Questions on Binder Design: A Nanobody Against Heart Stopper

The target is L18 ribosomal protein Heart Stopper, from Solanum subgen. Lycopersicon.

Target sequence: MEPFTLDVFISKRFVSASITHRVTCKQVAVVGTNFKDIKAVLKSRSDIPACLSVGQILSDRAREADVYNASYTPRDRDKFVGKIRVVVQSLIDNGIDIKVYLD
Starting binder, a nanobody: EVQLQESGGGLVQAGGSLRLSCAASGRTSSLYFMGWFRQAPGKEREFVAEITLSSGSTYYADSVKGRFTISRDNAKNTVYLQMNSLKPEDTAVYYCAALEKYSGDYDYWGQGTQVTVSS

The two are predicted to dock like this:
């Protein structure tokens, strides 16, 4: 099991994602479209372009922290569609090895 | 505004095949995904399959992997669901749905087409 976990939160108002060390619970990378610095550069906060950007920015921040892989466990398999899948695939496309565990 | 029209549903024996079609009309240029969902009587609607219109990348529910194939014809604004090796548990109303890039949600839904698989 990977030492880092990916958490994704999606609402009508924003998209956010974080990578956390599983054992210490230390957040090693985070991005949200509701963050001040992110709102300044994105025209929208919860559409598909926003999801792609969250993945790209989080991948950059993960690499700055020397993190190159994480695990993701969706709460419900039917929820690994749409925006969540875009965020996870964007991370993979930008070089972070995400292992998706379906229950 | 996008309208979705499903076709191809019907009655088929177990082990048989059906091909569903979903034609999109209206303002289709900003659609990012199209997909299929299904709902059996007394159950919650569940995801079946999804395709990224620009790339053709696909994703399937575990219950249909290897049996169902989603495909697209972008020139016709149409997606298809080829359903093979059908089982009685596949019996449901099948809904086509589309996700618009700038809403980020599956906002457009067809009326549904009944698929009934008999033993």

Every structure and every verdict on binding here is computed from predicted models; nothing was measured in a laboratory.

1. With the starting binder as the template, identify the impact of E50D on its binding strength. Prediction: Binding strength increases, by a large margin. Position 50 lies in CDR2. E50 pairs its charge with the target's R85, packs against it, and hydrogen-bonds through its side chain to the backbone of the target's G82. D50 keeps only the salt bridge. Fewer contacts accompany a better result, so the contacts don't explain the gain; perhaps the shorter acid simply fits better beside R85. The E50D mutant becomes the template.

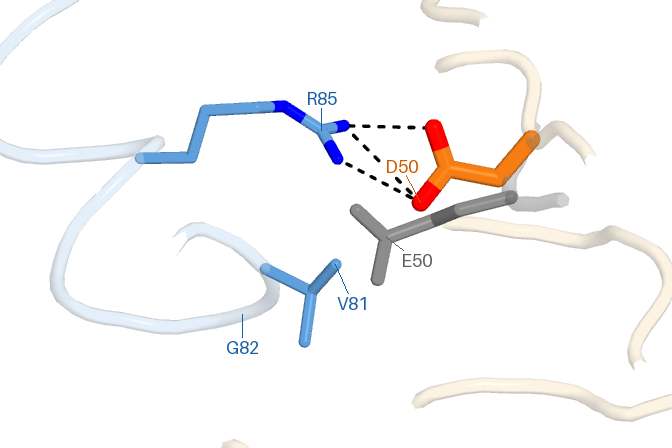
Close-up of E50D near the target's V81, G82 and R85, with the old side chain in gray, the new one in orange and the target's residues in blue. Throughout, dashed lines are the polar contacts of just the one model drawn; the text follows the consensus of the predictions, so the two can differ.

2. Can Y102W together with S103G be regarded as beneficial for engagement of the target? Prediction: No, the pair is strongly detrimental. Both positions are in CDR3. In the template, Y102 only grazes the target's D47 and P49, while the backbone of S103 hydrogen-bonds to the target's K83. In the mutant, the model no longer settles on a reliable way of docking. The larger tryptophan or the more flexible glycine could be responsible, but the pair can't be separated. The template stays as it was.

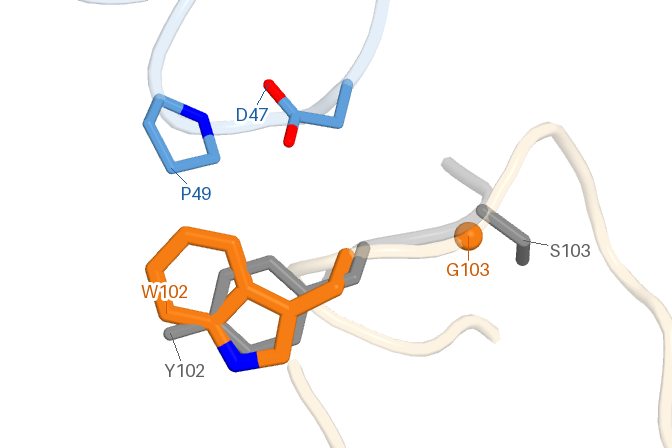
Close-up of Y102W and S103G near the target's D47 and P49.

3. Weaker or stronger: the binder with F33E and Y59E? Prediction: Weaker, by a large margin. F33, in CDR1, packs against the target's R85 and V86; Y59, in CDR2, packs against F80 and R85. With both changed, no dependable docked arrangement is predicted. Glutamate might be expected to suit the positive R85, but it gives up the aromatic surface that also covers V86 and F80, which is a likely reason for the loss. Neither change is tested alone, and the template is kept.

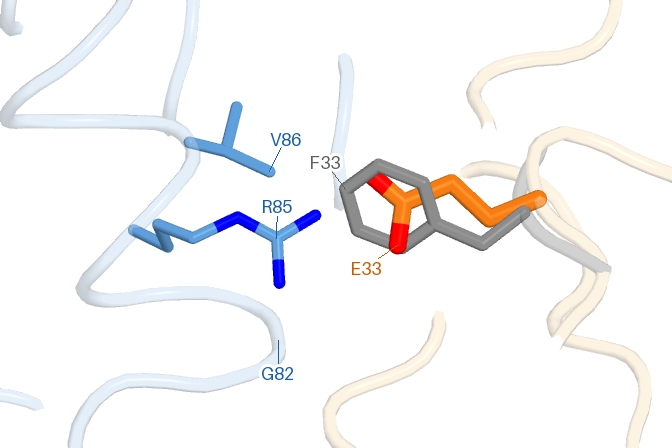
Close-up of F33E, laid onto the earlier design's pose, near the target's G82, R85 and V86.

4. Evaluate the effect of F33Y, Y59F and L99T on the affinity of the binder for the target. Prediction: Affinity decreases greatly. The first two changes merely add or remove a hydroxyl on an aromatic ring, at the positions that pack around R85. The third replaces a greasy CDR3 side chain, which packs on the target's I48, with a smaller and more polar one. The predicted binding pose is lost. L99T is the least conservative change and so a reasonable suspect, but the three arrive together. The template is unchanged.

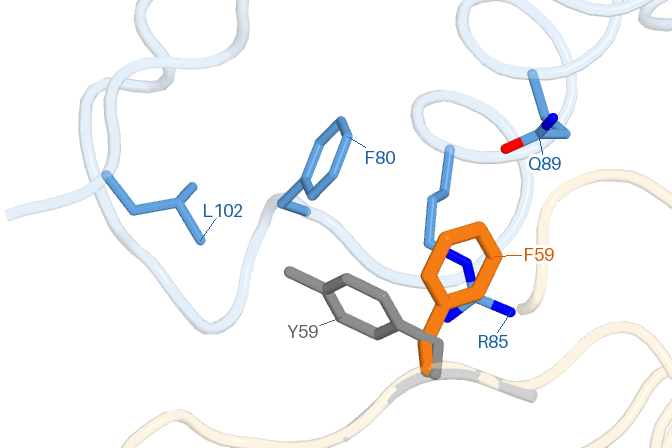
Close-up of Y59F, laid onto the earlier design's pose, near the target's F80, R85, Q89 and L102.

5. Does the combination of L99V, K101L and Y102F make this binder a weaker binder of the target? Prediction: Yes, weaker. All three changes are in CDR3. L101 keeps what K101 had: a backbone-to-backbone hydrogen bond with the target's I48, and packing on I48 and P49. V99, however, touches I48 only lightly where L99 packed firmly, and F102 loses its slight contact with P49. The shorter valine probably fills the space beside I48 less well, though its share of the loss isn't isolated. The template remains in place.

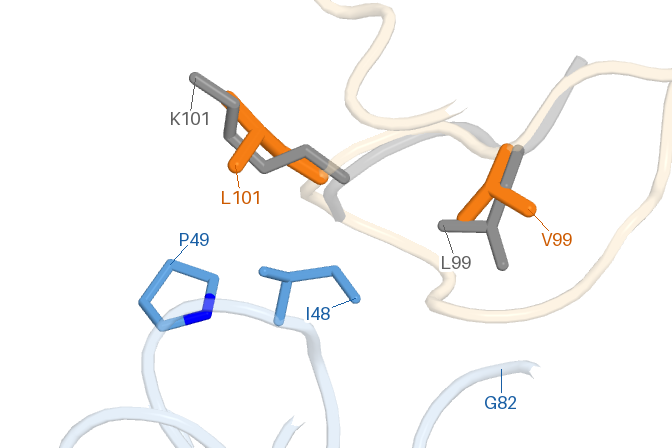
Close-up of K101L and L99V near the target's I48, P49 and G82.

6. Identify the impact of S57R, Y59F and K101V on the binding strength of this binder. Prediction: Binding strength increases. S57, in CDR2, has no steady contact with the target, whereas R57 packs on the target's Q89 and forms a salt bridge with D93. F59 packs on F80 and R85 just as Y59 did. V101 keeps the backbone hydrogen bond with I48 and the packing on P49, but gives up packing on I48. The new charge pair is the likeliest source of the gain, though the changes come as a set. This mutant becomes the template.

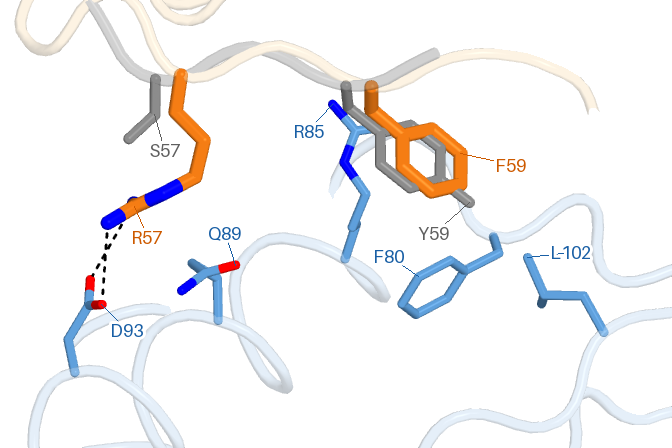
Close-up of Y59F and S57R near the target's F80, R85, Q89, D93 and L102.

7. Can F33P with G104N be regarded as beneficial for engagement of the target? Prediction: No, it is severely detrimental. In the template, F33 packs on the target's G82, R85 and V86, while G104, in CDR3, makes only slight contact with I48 and K83. The mutant has no trustworthy docked pose. Proline is smaller than phenylalanine, has no aromatic ring and stiffens the backbone, so F33P is a plausible culprit, but G104N can't be cleared. The template carries on unchanged.

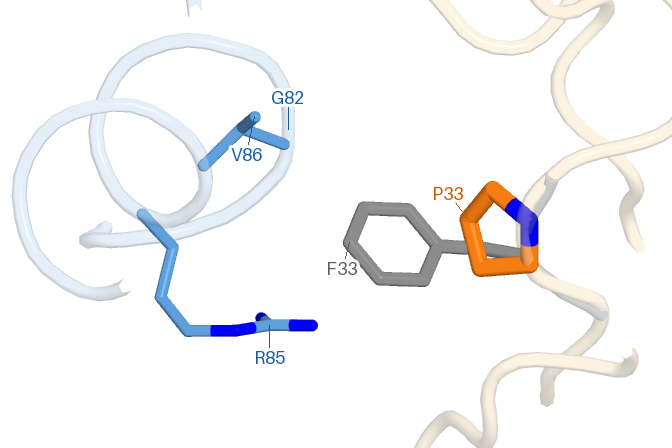
Close-up of F33P, laid onto the earlier design's pose, near the target's G82, R85 and V86.

8. Weaker or stronger: the binder with R57N, L99I and V101L? Prediction: Weaker, and by a wide margin. N57 loses the salt bridge with the target's D93 and keeps only a light touch on Q89. I99 brushes I48 and G82 where L99 packed on I48. There are gains too: L101 packs on I48 as well as P49, Y102 now packs on P49, and D105 pairs with K83. They evidently don't compensate. Losing the positive charge opposite D93 is a likely factor, but not a proven one. The template stands.

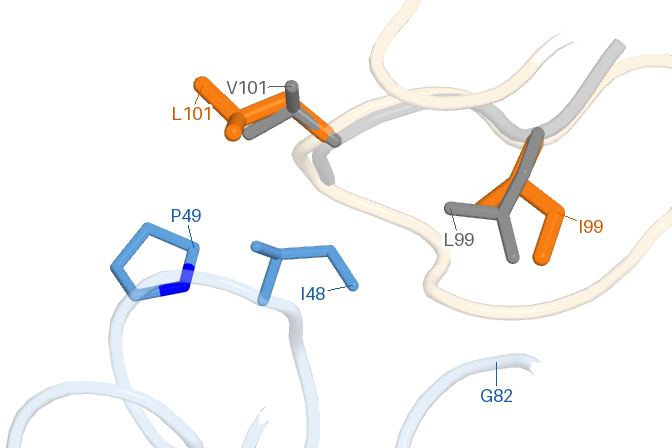
Close-up of V101L and L99I near the target's I48, P49 and G82.

9. Evaluate the effect of F59L and Y102W on the affinity of the binder for the target. Prediction: Affinity decreases sharply. F59 packs on the target's F80 and R85, and Y102 sits close to D47 with little contact. The mutant gives no reliable pose. Leucine is still greasy but lacks the flat aromatic ring, which may matter between F80 and R85; the bulkier W102 may also be at fault. The two can't be told apart here, and the template is retained.

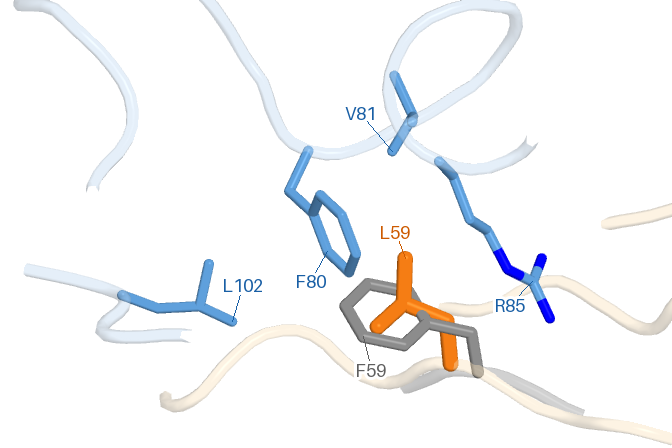
Close-up of F59L near the target's F80, V81, R85 and L102.

10. Does D50Q with D105E make this binder a weaker binder of the target? Prediction: Yes, far weaker. D50 holds the salt bridge with the target's R85, and D105, in CDR3, lies near K83 without firmly engaging it. The docked pose becomes unreliable in the mutant. Glutamine has no charge to offer R85, whereas D105E preserves the negative charge, so D50Q looks the more likely cause. The template doesn't change.

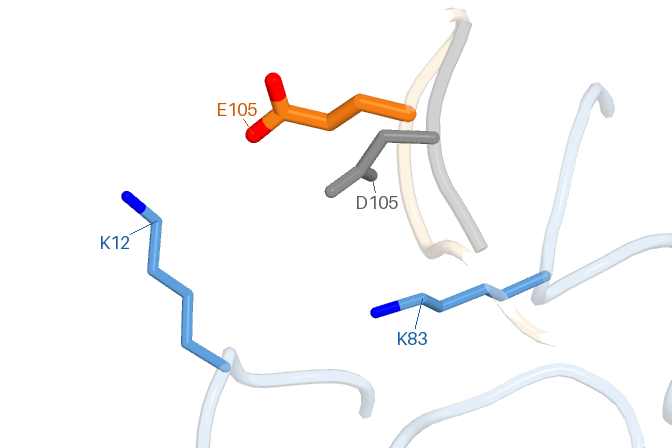
Close-up of D105E, laid onto the earlier design's pose, near the target's K12 and K83.

11. Identify the impact of I51W and D105E on the binding strength of this binder. Prediction: Binding strength increases. E105 now forms a salt bridge with the target's K83, which D105 only approached; the longer acid probably reaches it more easily. Position 51, in CDR2, has no steady target contact before or after the change, so the contacts don't show what W51 contributes, if anything. This mutant becomes the template, with both changes carried forward.

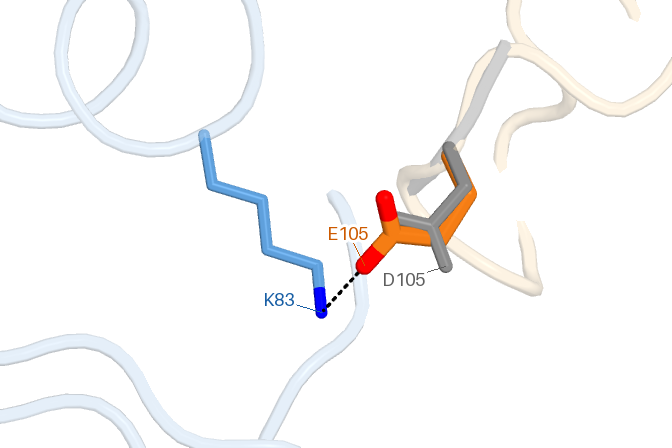
Close-up of D105E near the target's K83.

12. Can F33Q, D50Y and F59W together be regarded as beneficial for engagement of the target? Prediction: No, they are highly detrimental. The changes strike the whole group around the target's R85: two aromatic side chains that pack on it and the acid that pairs with it. No convincing pose survives. D50Y removes the negative charge and F33Q removes an aromatic ring, and either could be enough; F59W keeps an aromatic ring but adds bulk. The template is left alone.

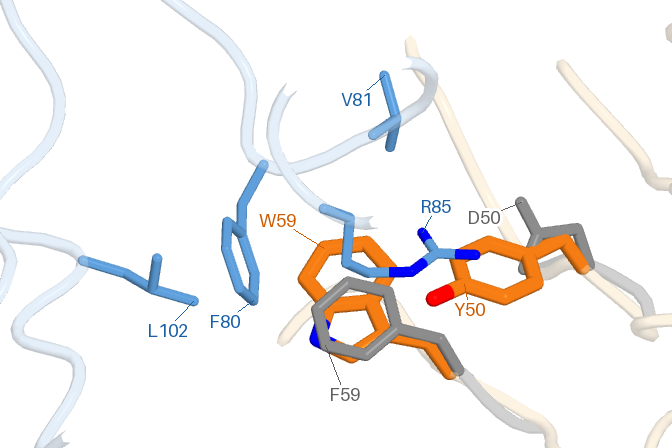
Close-up of F59W and D50Y, laid onto the earlier design's pose, near the target's F80, V81, R85 and L102.

13. Weaker or stronger: the binder with F59G? Prediction: Weaker. This change stands alone, so the loss belongs to it. F59 packs on the target's F80 and R85; G59, with no side chain, only skims R85. The neighboring F33 also stops packing on R85. The likely reason is simply the missing aromatic bulk. The template holds its place.

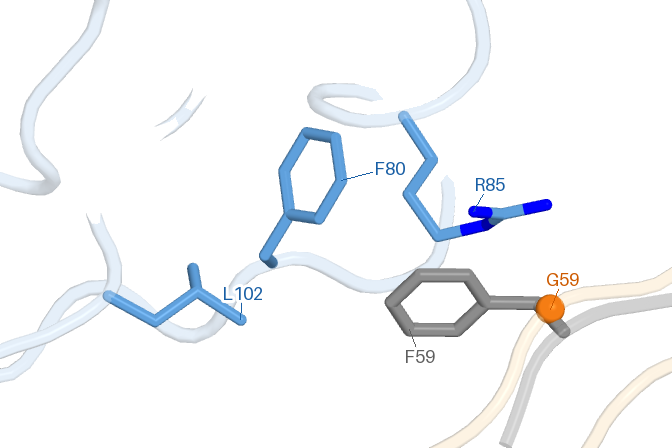
Close-up of F59G near the target's F80, R85 and L102.

14. Evaluate the effect of D50E, F59Y and Y102V on the affinity of the binder for the target. Prediction: Affinity decreases, by a large margin. Two of these changes restore residues of the starting binder, E50 and Y59. Y102V removes an aromatic ring that lies near the target's D47. The predicted pose is no longer dependable. D50E reverses a change that helped on its own, so it may contribute, but Y102V is equally open to suspicion. The template persists.

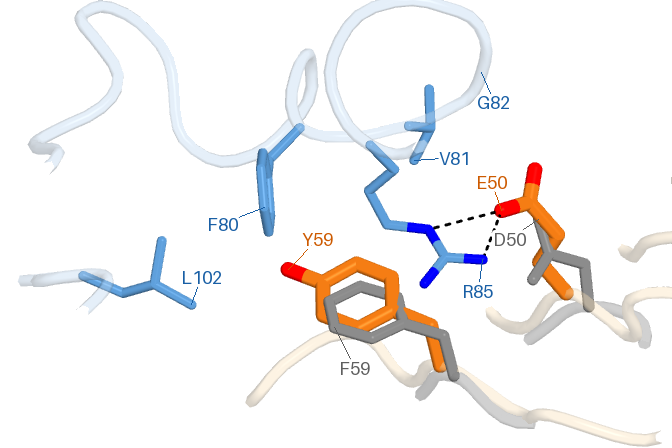
Close-up of F59Y and D50E near the target's F80, V81, G82, R85 and L102.

15. Does D50N make this binder a weaker binder of the target? Prediction: Yes, much weaker. Asparagine is nearly the same size as aspartate but carries no charge, so this single change is a clean test. The salt bridge with the target's R85 can't form, and the model no longer finds a reliable pose. The inference is that the negative charge itself matters here. The template is kept.

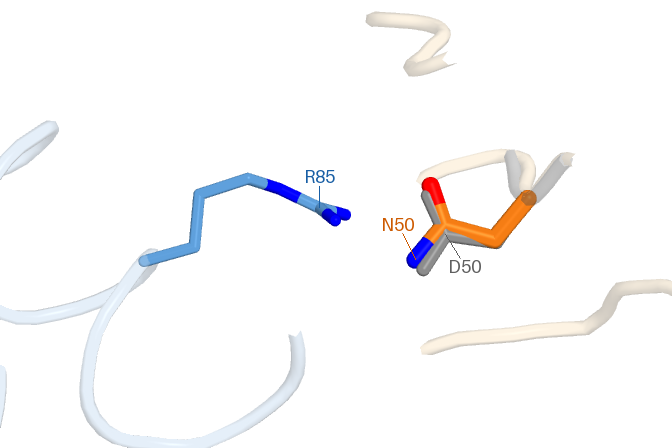
Close-up of D50N, laid onto the earlier design's pose, near the target's R85.

16. Identify the impact of V101T on the binding strength of this binder. Prediction: Binding strength is essentially unaffected. T101 keeps both the backbone-to-backbone hydrogen bond with the target's I48 and the packing on P49. Threonine is close to valine in size, which probably explains why its added polarity costs nothing visible. The template isn't replaced.

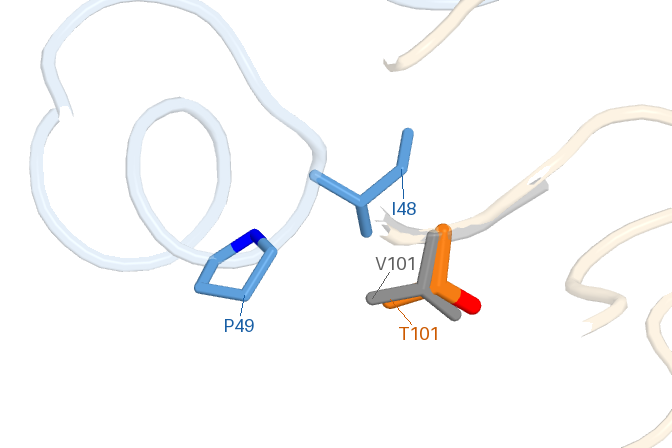
Close-up of V101T near the target's I48 and P49.

The best design overall is therefore the mutant from question 11, which is predicted to bind far better than the starting binder. It carries E50D, I51W, S57R, Y59F, K101V and D105E, and its modelled interface earns moderate confidence.

Final binder: EVQLQESGGGLVQAGGSLRLSCAASGRTSSLYFMGWFRQAPGKEREFVADWTLSSGRTFYADSVKGRFTISRDNAKNTVYLQMNSLKPEDTAVYYCAALEVYSGEYDYWGQGTQVTVSS

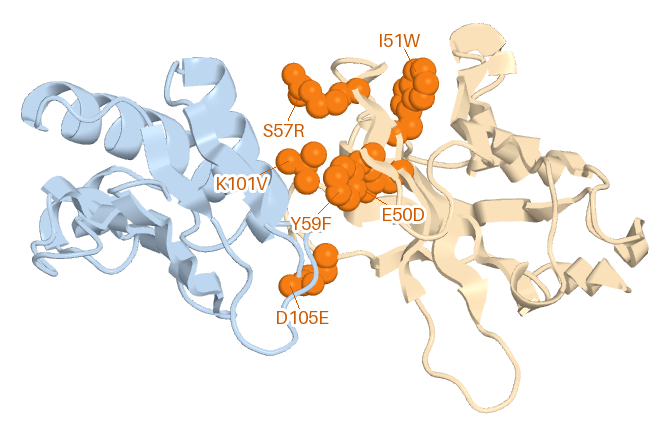
The whole final complex, with the target in pale blue, the binder in pale orange and the side chains that differ from the start as orange spheres.

What does this target want from a binder? The predictions favor matching its charges and covering the greasy patches between them.

Position 50 should be an acid facing R85, preferably aspartate: uncharged asparagine fails on its own, and glutamate is the weaker acid in the one direct comparison. Position 105 also favors an acid, facing K83, with glutamate the better-supported choice. Position 57 favors arginine, which reaches D93 and Q89, though it was only ever changed alongside others.

Position 59 needs an aromatic side chain against F80 and R85. Phenylalanine and tyrosine both make that contact, and glycine is worse by itself. Position 33 is best left as phenylalanine, and position 99 as leucine against I48; every replacement tried at either one lost, but always in company.

Position 101 is more forgiving, since its backbone makes the bond to I48: valine and threonine perform alike. Y102, S103 and G104 touch the target little through their side chains, yet every mutant that altered them lost, so caution is sensible. The value of W51 remains unresolved.

Above all, avoid removing the charge at position 50 or the aromatic bulk at position 59.